The target is a ChrR-like cupin domain-containing protein from Streptomycetaceae. Its site combines strands and loops, where hydrophobic side chains lie beside charged ones. The binder is a nanobody, numbered sequentially along its chain rather than by an antibody scheme.

Target sequence: MTDLPKGWDIAHDGELAGTEWIPWGTDGRARAKIAARADGYHVAVVEAEPGYRTDPHIHENTEFFYLIEGRVSNQGHTITAGGLFAAAVGSEHNDFVAETKVKYLSIFKL

Starting nanobody: QVQLVETGGGLVQPGGSLRLSCTASGFDIDPQFKTWYRQAPGKQRELVAVIYSGETDNNYTDSVRGRFTISRDNTKNMVYLQMNSLKPEDTAVYYCNVFYGESWGQGTQVTVSS

All structures and outcomes here are computed, and none has been tested by experiment. At the start, the binder's Phe33 and Phe99 both lie against the target's Phe108 and Leu110, CDR2 meets Arg37 and His42, and CDR3 reaches Trp24 and Gly25. Each round is compared with the reference, the best design so far.

## Round 1: Y52K/Y100V

True or false: Y52K/Y100V is predicted to bind less tightly than the reference?

True, and no reliable pose emerges. In the reference, the binder's Tyr52 (CDR2) rests on the target's Arg37 and hydrogen-bonds to His42, while Tyr100 (CDR3) covers Trp24 and bonds to the Gly25 backbone. Lysine may be repelled by the arginine, and valine's side chain cannot hydrogen-bond. Either could be responsible.

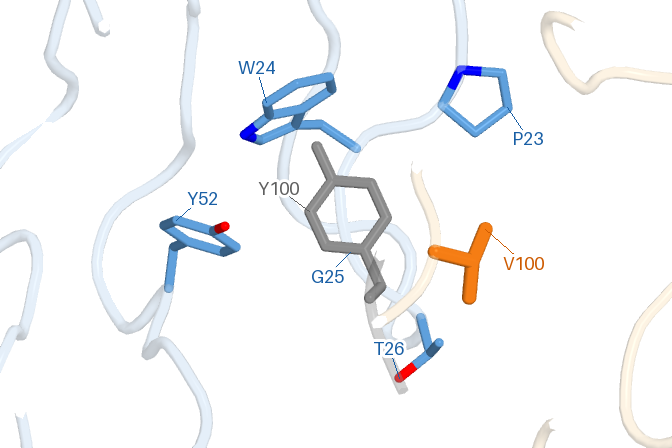
Y100V beside the target's Trp24 and Gly25, with the old side chain gray, the new one orange and target residues blue. The close-ups each come from a single predicted structure, whose polar contacts are dashed; the text follows the consensus of the predictions, so the two can differ.

## Round 2: F99D/E102Y

How does predicted affinity change with F99D/E102Y?

It falls, and the binder's placement becomes uncertain. In CDR3, Phe99 lies against the target's Trp24, Phe108 and Leu110, and Glu102 against Pro56 and His57. A charged aspartate is probably costly among those hydrophobic side chains, though the tyrosine may also contribute.

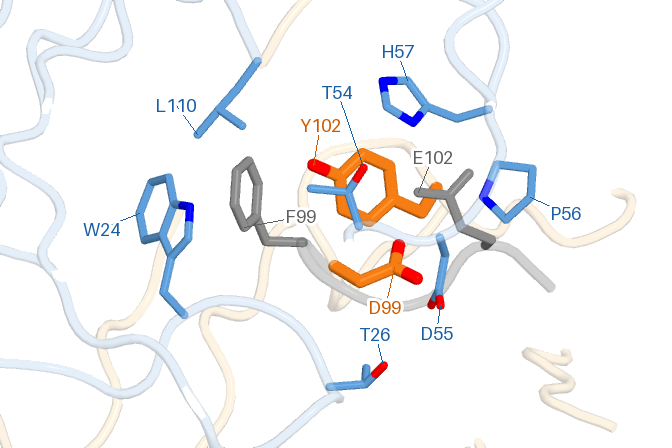
F99D/E102Y with the target's Trp24, Pro56, His57 and Leu110.

## Round 3: G54D/Y100Q

Can G54D/Y100Q out-bind the reference in the model?

Yes, it can. Position 54, in CDR2, makes no lasting contact either way. Gln100 gives up the tyrosine's bond to the target's Gly25 but keeps Trp24 and reaches Phe108. The binder repositions, so that its Gln32 bonds to the target's Pro23 backbone and its Asp57 settles against Arg37. The flexible glutamine may permit this fit, but its effect cannot be separated from that of Asp54. Both substitutions enter the reference.

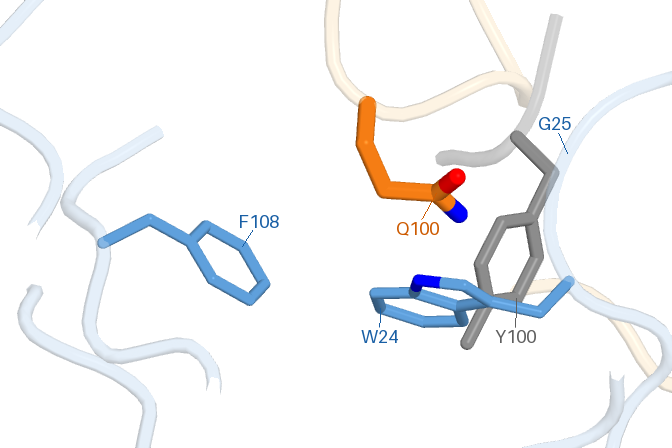
Y100Q near the target's Trp24, Gly25 and Phe108, with the old binder laid onto the new pose.

## Round 4: V50F/E102H

What is the predicted binding outcome of V50F/E102H?

A reduction. In CDR2, Phe50 presses on the target's Leu110, which valine only grazed. In CDR3, His102 removes a negative charge near the target's Asp55 and adds contact with Ile58. Both look helpful locally, but the pose moves and the binder's Phe33 leaves the target's Ile22 and Ile34, which may outweigh the gains.

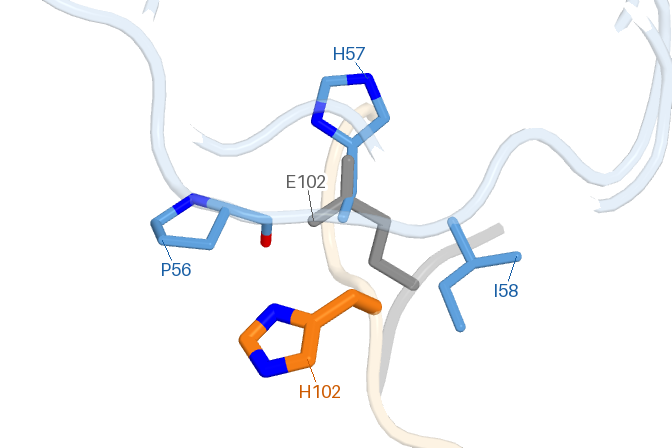
E102H near the target's Pro56, His57 and Ile58, with the old binder laid onto the new pose.

## Round 5: D57Y

Compared with the reference, does D57Y improve predicted binding?

No, it declines sharply, leaving no dependable pose. The binder's Asp57, in CDR2, forms a salt bridge with the target's Arg37. Neutral tyrosine cannot replace that charge pairing, and in this version of the binder nothing seems to compensate.

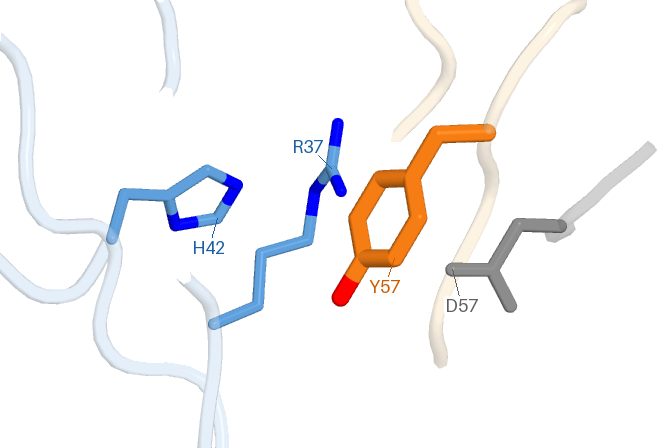
D57Y beside the target's Arg37 and His42.

## Round 6: Y52V/S103E

True or false: Y52V/S103E is expected to bind less tightly than the reference?

True, by a wide margin, and the model cannot place it with confidence. Valine lacks the ring and hydroxyl that the binder's Tyr52 offers the target's Arg37 and His42. In CDR3, Ser103 hydrogen-bonds to the target's Asp55, which would tend to repel glutamate. Either change could explain the loss.

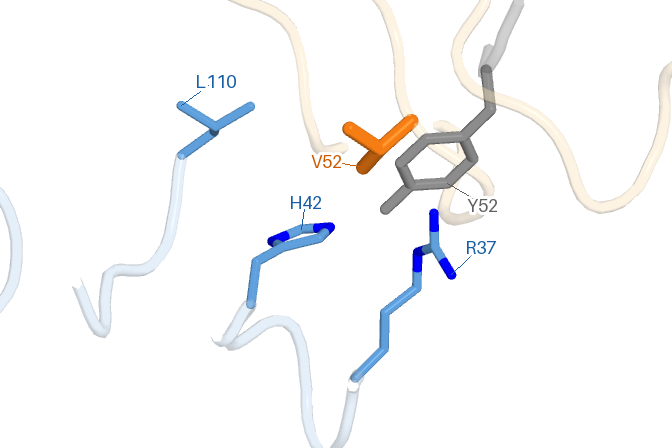
Y52V with the target's Arg37, His42 and Leu110.

## Round 7: D57G/S103P

What happens to predicted affinity with D57G/S103P?

It drops steeply, and no convincing pose remains. Glycine removes the binder's salt bridge to the target's Arg37 and leaves no side chain in its place. Proline removes the serine hydroxyl that bonds to the target's Asp55 and constrains the CDR3 backbone. Their separate costs are unknown.

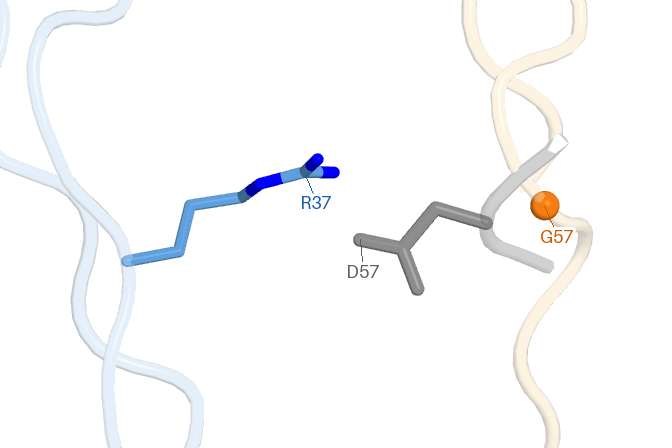
D57G next to the target's Arg37.

## Round 8: F99Y

Is F99Y predicted to out-bind the reference?

No, it falls short. The binder's Phe99 now sits against the target's Thr26, and tyrosine does the same, with no new bond from its hydroxyl. Elsewhere, the binder's Asp57 stops packing against the target's Arg37. The contacts do not show why a change in CDR3 has that effect.

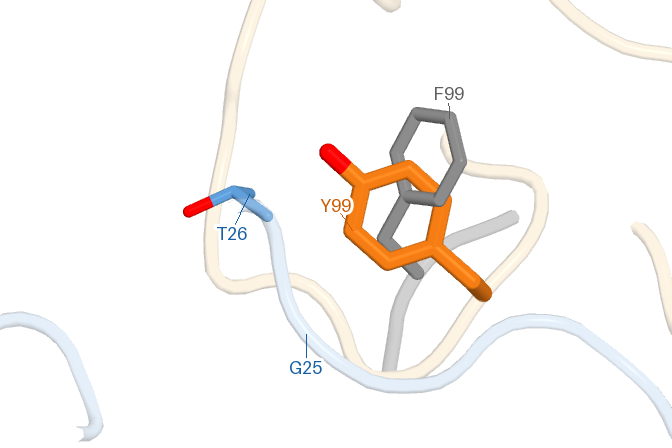
F99Y near the target's Gly25 and Thr26, with the old binder laid onto the new pose.

## Round 9: P31V/V50I

What outcome does the model give for P31V/V50I?

A large reduction in predicted binding, with no trustworthy pose. The binder's Pro31, in CDR1, fits against the target's Ile22 and Pro23, and its rigid ring may hold the loop in shape. Isoleucine adds bulk at position 50, beside the target's Leu110. Both substitutions stay nonpolar, so shape is the likelier problem, at either position.

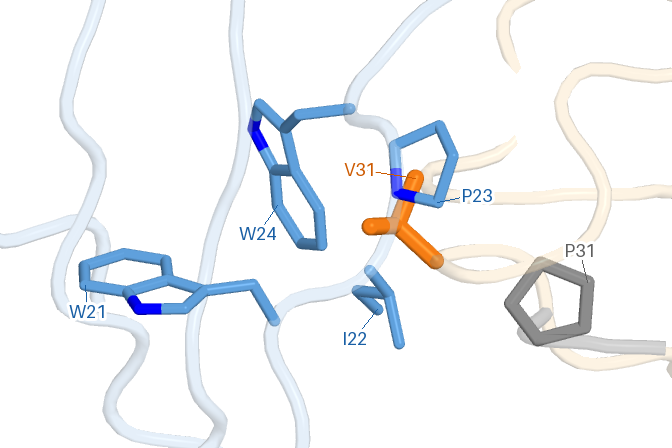
P31V by the target's Ile22 and Pro23, with the variant laid onto the earlier design's pose.

## Round 10: F33I

Does F33I have better predicted binding than the reference?

Yes, it improves. In CDR1, Phe33 spans the target's Ile22, Trp24, Ile34, Phe108 and Leu110, whereas isoleucine keeps only Ile34. The binder's Glu102 also gains contact with the target's Thr54. The contacts alone do not explain the gain, though a smaller hydrophobic side chain may let the surrounding loops sit more comfortably. Ile33 is carried forward.

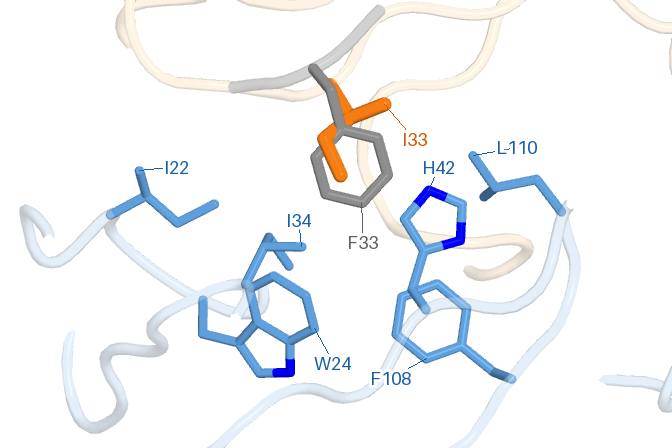
F33I among the target's Ile22, Trp24, Ile34, Phe108 and Leu110.

## Round 11: F99Y

True or false: with Ile33 in place, F99Y is predicted to bind less tightly than the reference?

True. Tyr99 moves from the target's Thr26 onto Trp24, Phe108 and Leu110, the surface that the binder's Phe33 vacated. However, the binder's Gln100 loses Phe108, Gln32 loses its bond to the Pro23 backbone, and Glu102 leaves Thr54. The new packing apparently does not cover those costs.

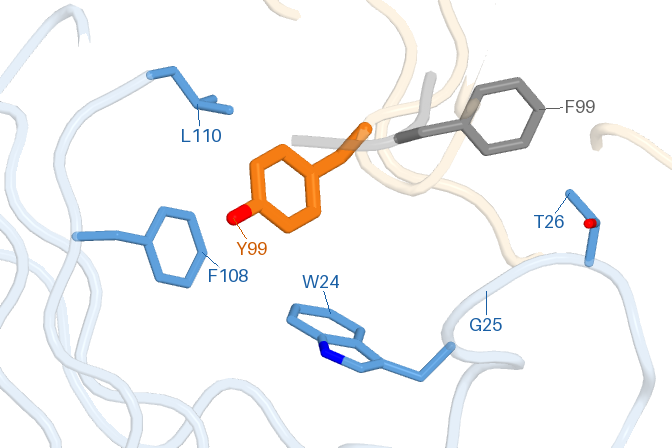
F99Y with the target's Trp24, Thr26, Phe108 and Leu110.

## Round 12: D28I

How does D28I affect predicted affinity?

It falls a long way. Neither aspartate nor isoleucine at this CDR1 position keeps in contact with the target. Yet the pose changes, breaking hydrogen bonds from the binder's Gln32 to the target's Pro23 backbone and from its Tyr52 to Arg37. The effect seems indirect, perhaps because aspartate supports the loop's shape.

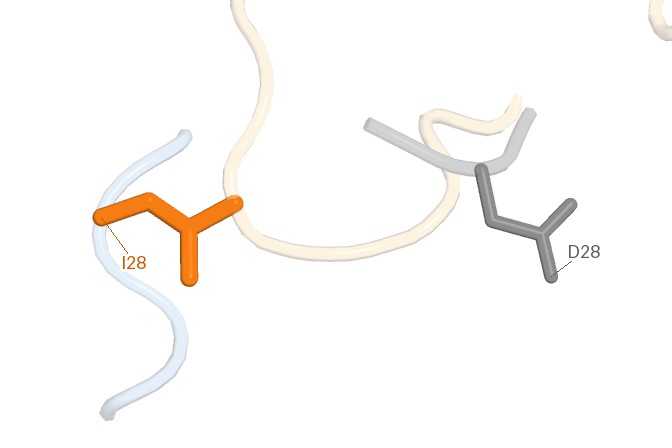
D28I, with the old binder laid onto the new pose and no target residue close enough to draw.

## Round 13: G101T

Can G101T beat the reference in predicted binding?

No, it is weaker. In CDR3, Gly101 brushes the target's His57, and threonine only skims Thr26. The binder shifts, its Val2 leaves Thr26, and its hydrogen bonds to the target's Pro23 and Arg37 are lost. Glycine may allow a backbone turn that branched threonine resists.

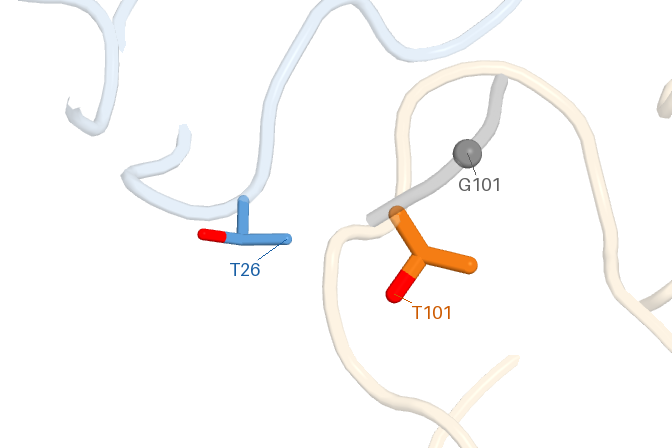
G101T near the target's Thr26, with the old binder laid onto the new pose.

## Round 14: P31L/I33F

What is the expected effect of P31L/I33F on binding?

A reduction. Leu31 touches the target's Pro23 just as proline does, while the restored Phe33 trades Ile34 for Trp24, Phe108 and Leu110. The binder's Tyr52 loses its bond to the target's Arg37. The result agrees with the earlier preference for isoleucine at 33, although losing the proline may matter too.

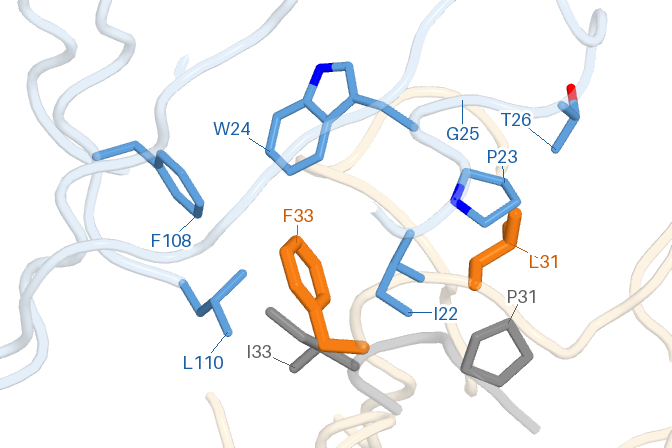
P31L/I33F with the target's Pro23, Trp24, Phe108 and Leu110.

## Round 15: D57Y/F99Y

Set against the reference, does D57Y/F99Y show improved predicted binding?

Yes, it does. Tyr57 gives up the salt bridge but lies against the target's Arg37 and His42 and hydrogen-bonds to the Leu110 backbone. Tyr99 covers the target's Trp24, Phe108 and Leu110. As the pose adjusts, the binder's Phe27 reaches Thr26 and its Ile33 reaches Ile22, although the bonds from Gln32 to Pro23 and from Tyr52 to Arg37 are lost.

Each substitution lowered predicted binding when tried singly. This variant differs from round 11 only by Tyr57, so that residue helps when Ile33 and Tyr99 are present, probably because this pose gives its ring and hydroxyl partners. Both tyrosines join the reference.

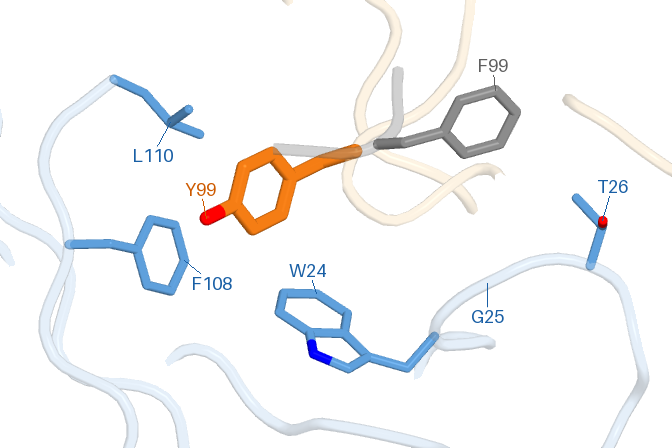
F99Y against the target's Trp24, Phe108 and Leu110.

## Round 16: G101T

True or false: on this new reference, G101T is predicted to bind less tightly?

True, and by a lot. The binder's Gly101 lies just within reach of the target's Gly25, Thr26 and Asp55, while threonine holds no contact. The pose moves, pulling the binder's Val2 off Thr26 and its Pro31 and Gln32 off Pro23. As before, the loop seems to need glycine's small size or flexibility.

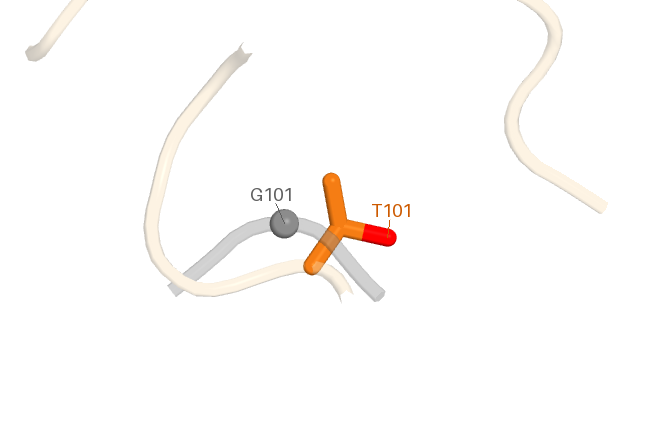
G101T, with the old binder laid onto the new pose and no target residue near enough to show.

## What the predictions favor

The best design is that of round 15, carrying F33I/G54D/D57Y/F99Y/Y100Q. It is predicted to bind far better than the starting nanobody, with moderate confidence in its interface.

Final sequence: QVQLVETGGGLVQPGGSLRLSCTASGFDIDPQIKTWYRQAPGKQRELVAVIYSDETYNNYTDSVRGRFTISRDNTKNMVYLQMNSLKPEDTAVYYCNVYQGESWGQGTQVTVSS

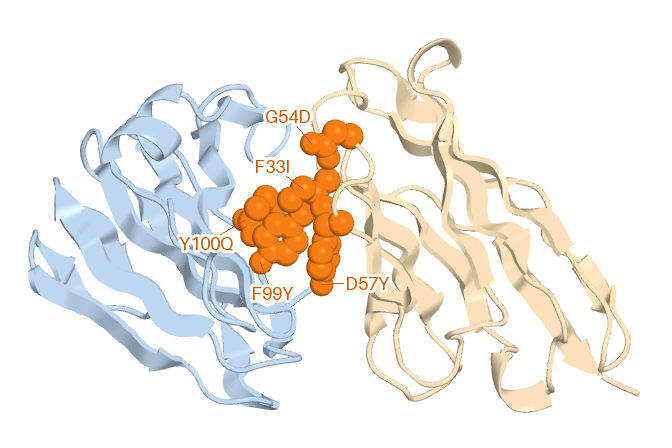
The whole final complex, with the target pale blue, the binder pale orange and side chains that differ from the start as orange spheres.

The predictions favor hydrophobic cover for the target's Ile22, Trp24, Ile34, Phe108 and Leu110, shared between a compact isoleucine at binder position 33 and an aromatic ring at 99. The binder's Gln100 adds contact with Trp24 and a hydrogen bond to the target's own Tyr52.

At the target's Arg37 and His42, they favor the binder's Tyr52 together with a residue at 57 suited to the pose: aspartate for a salt bridge, or tyrosine when Ile33 and Tyr99 accompany it. Around the edge, the binder's Pro31 rests on the target's Pro23, and its Glu102 hydrogen-bonds to Thr26.

They disfavor threonine for the binder's Gly101 and isoleucine for its Asp28, although neither position has much direct contact. Paired substitutions also suggest avoiding a negative charge at 99, more bulk at 50, and the loss of Pro31, Tyr52 or Ser103, though none of these was tested alone.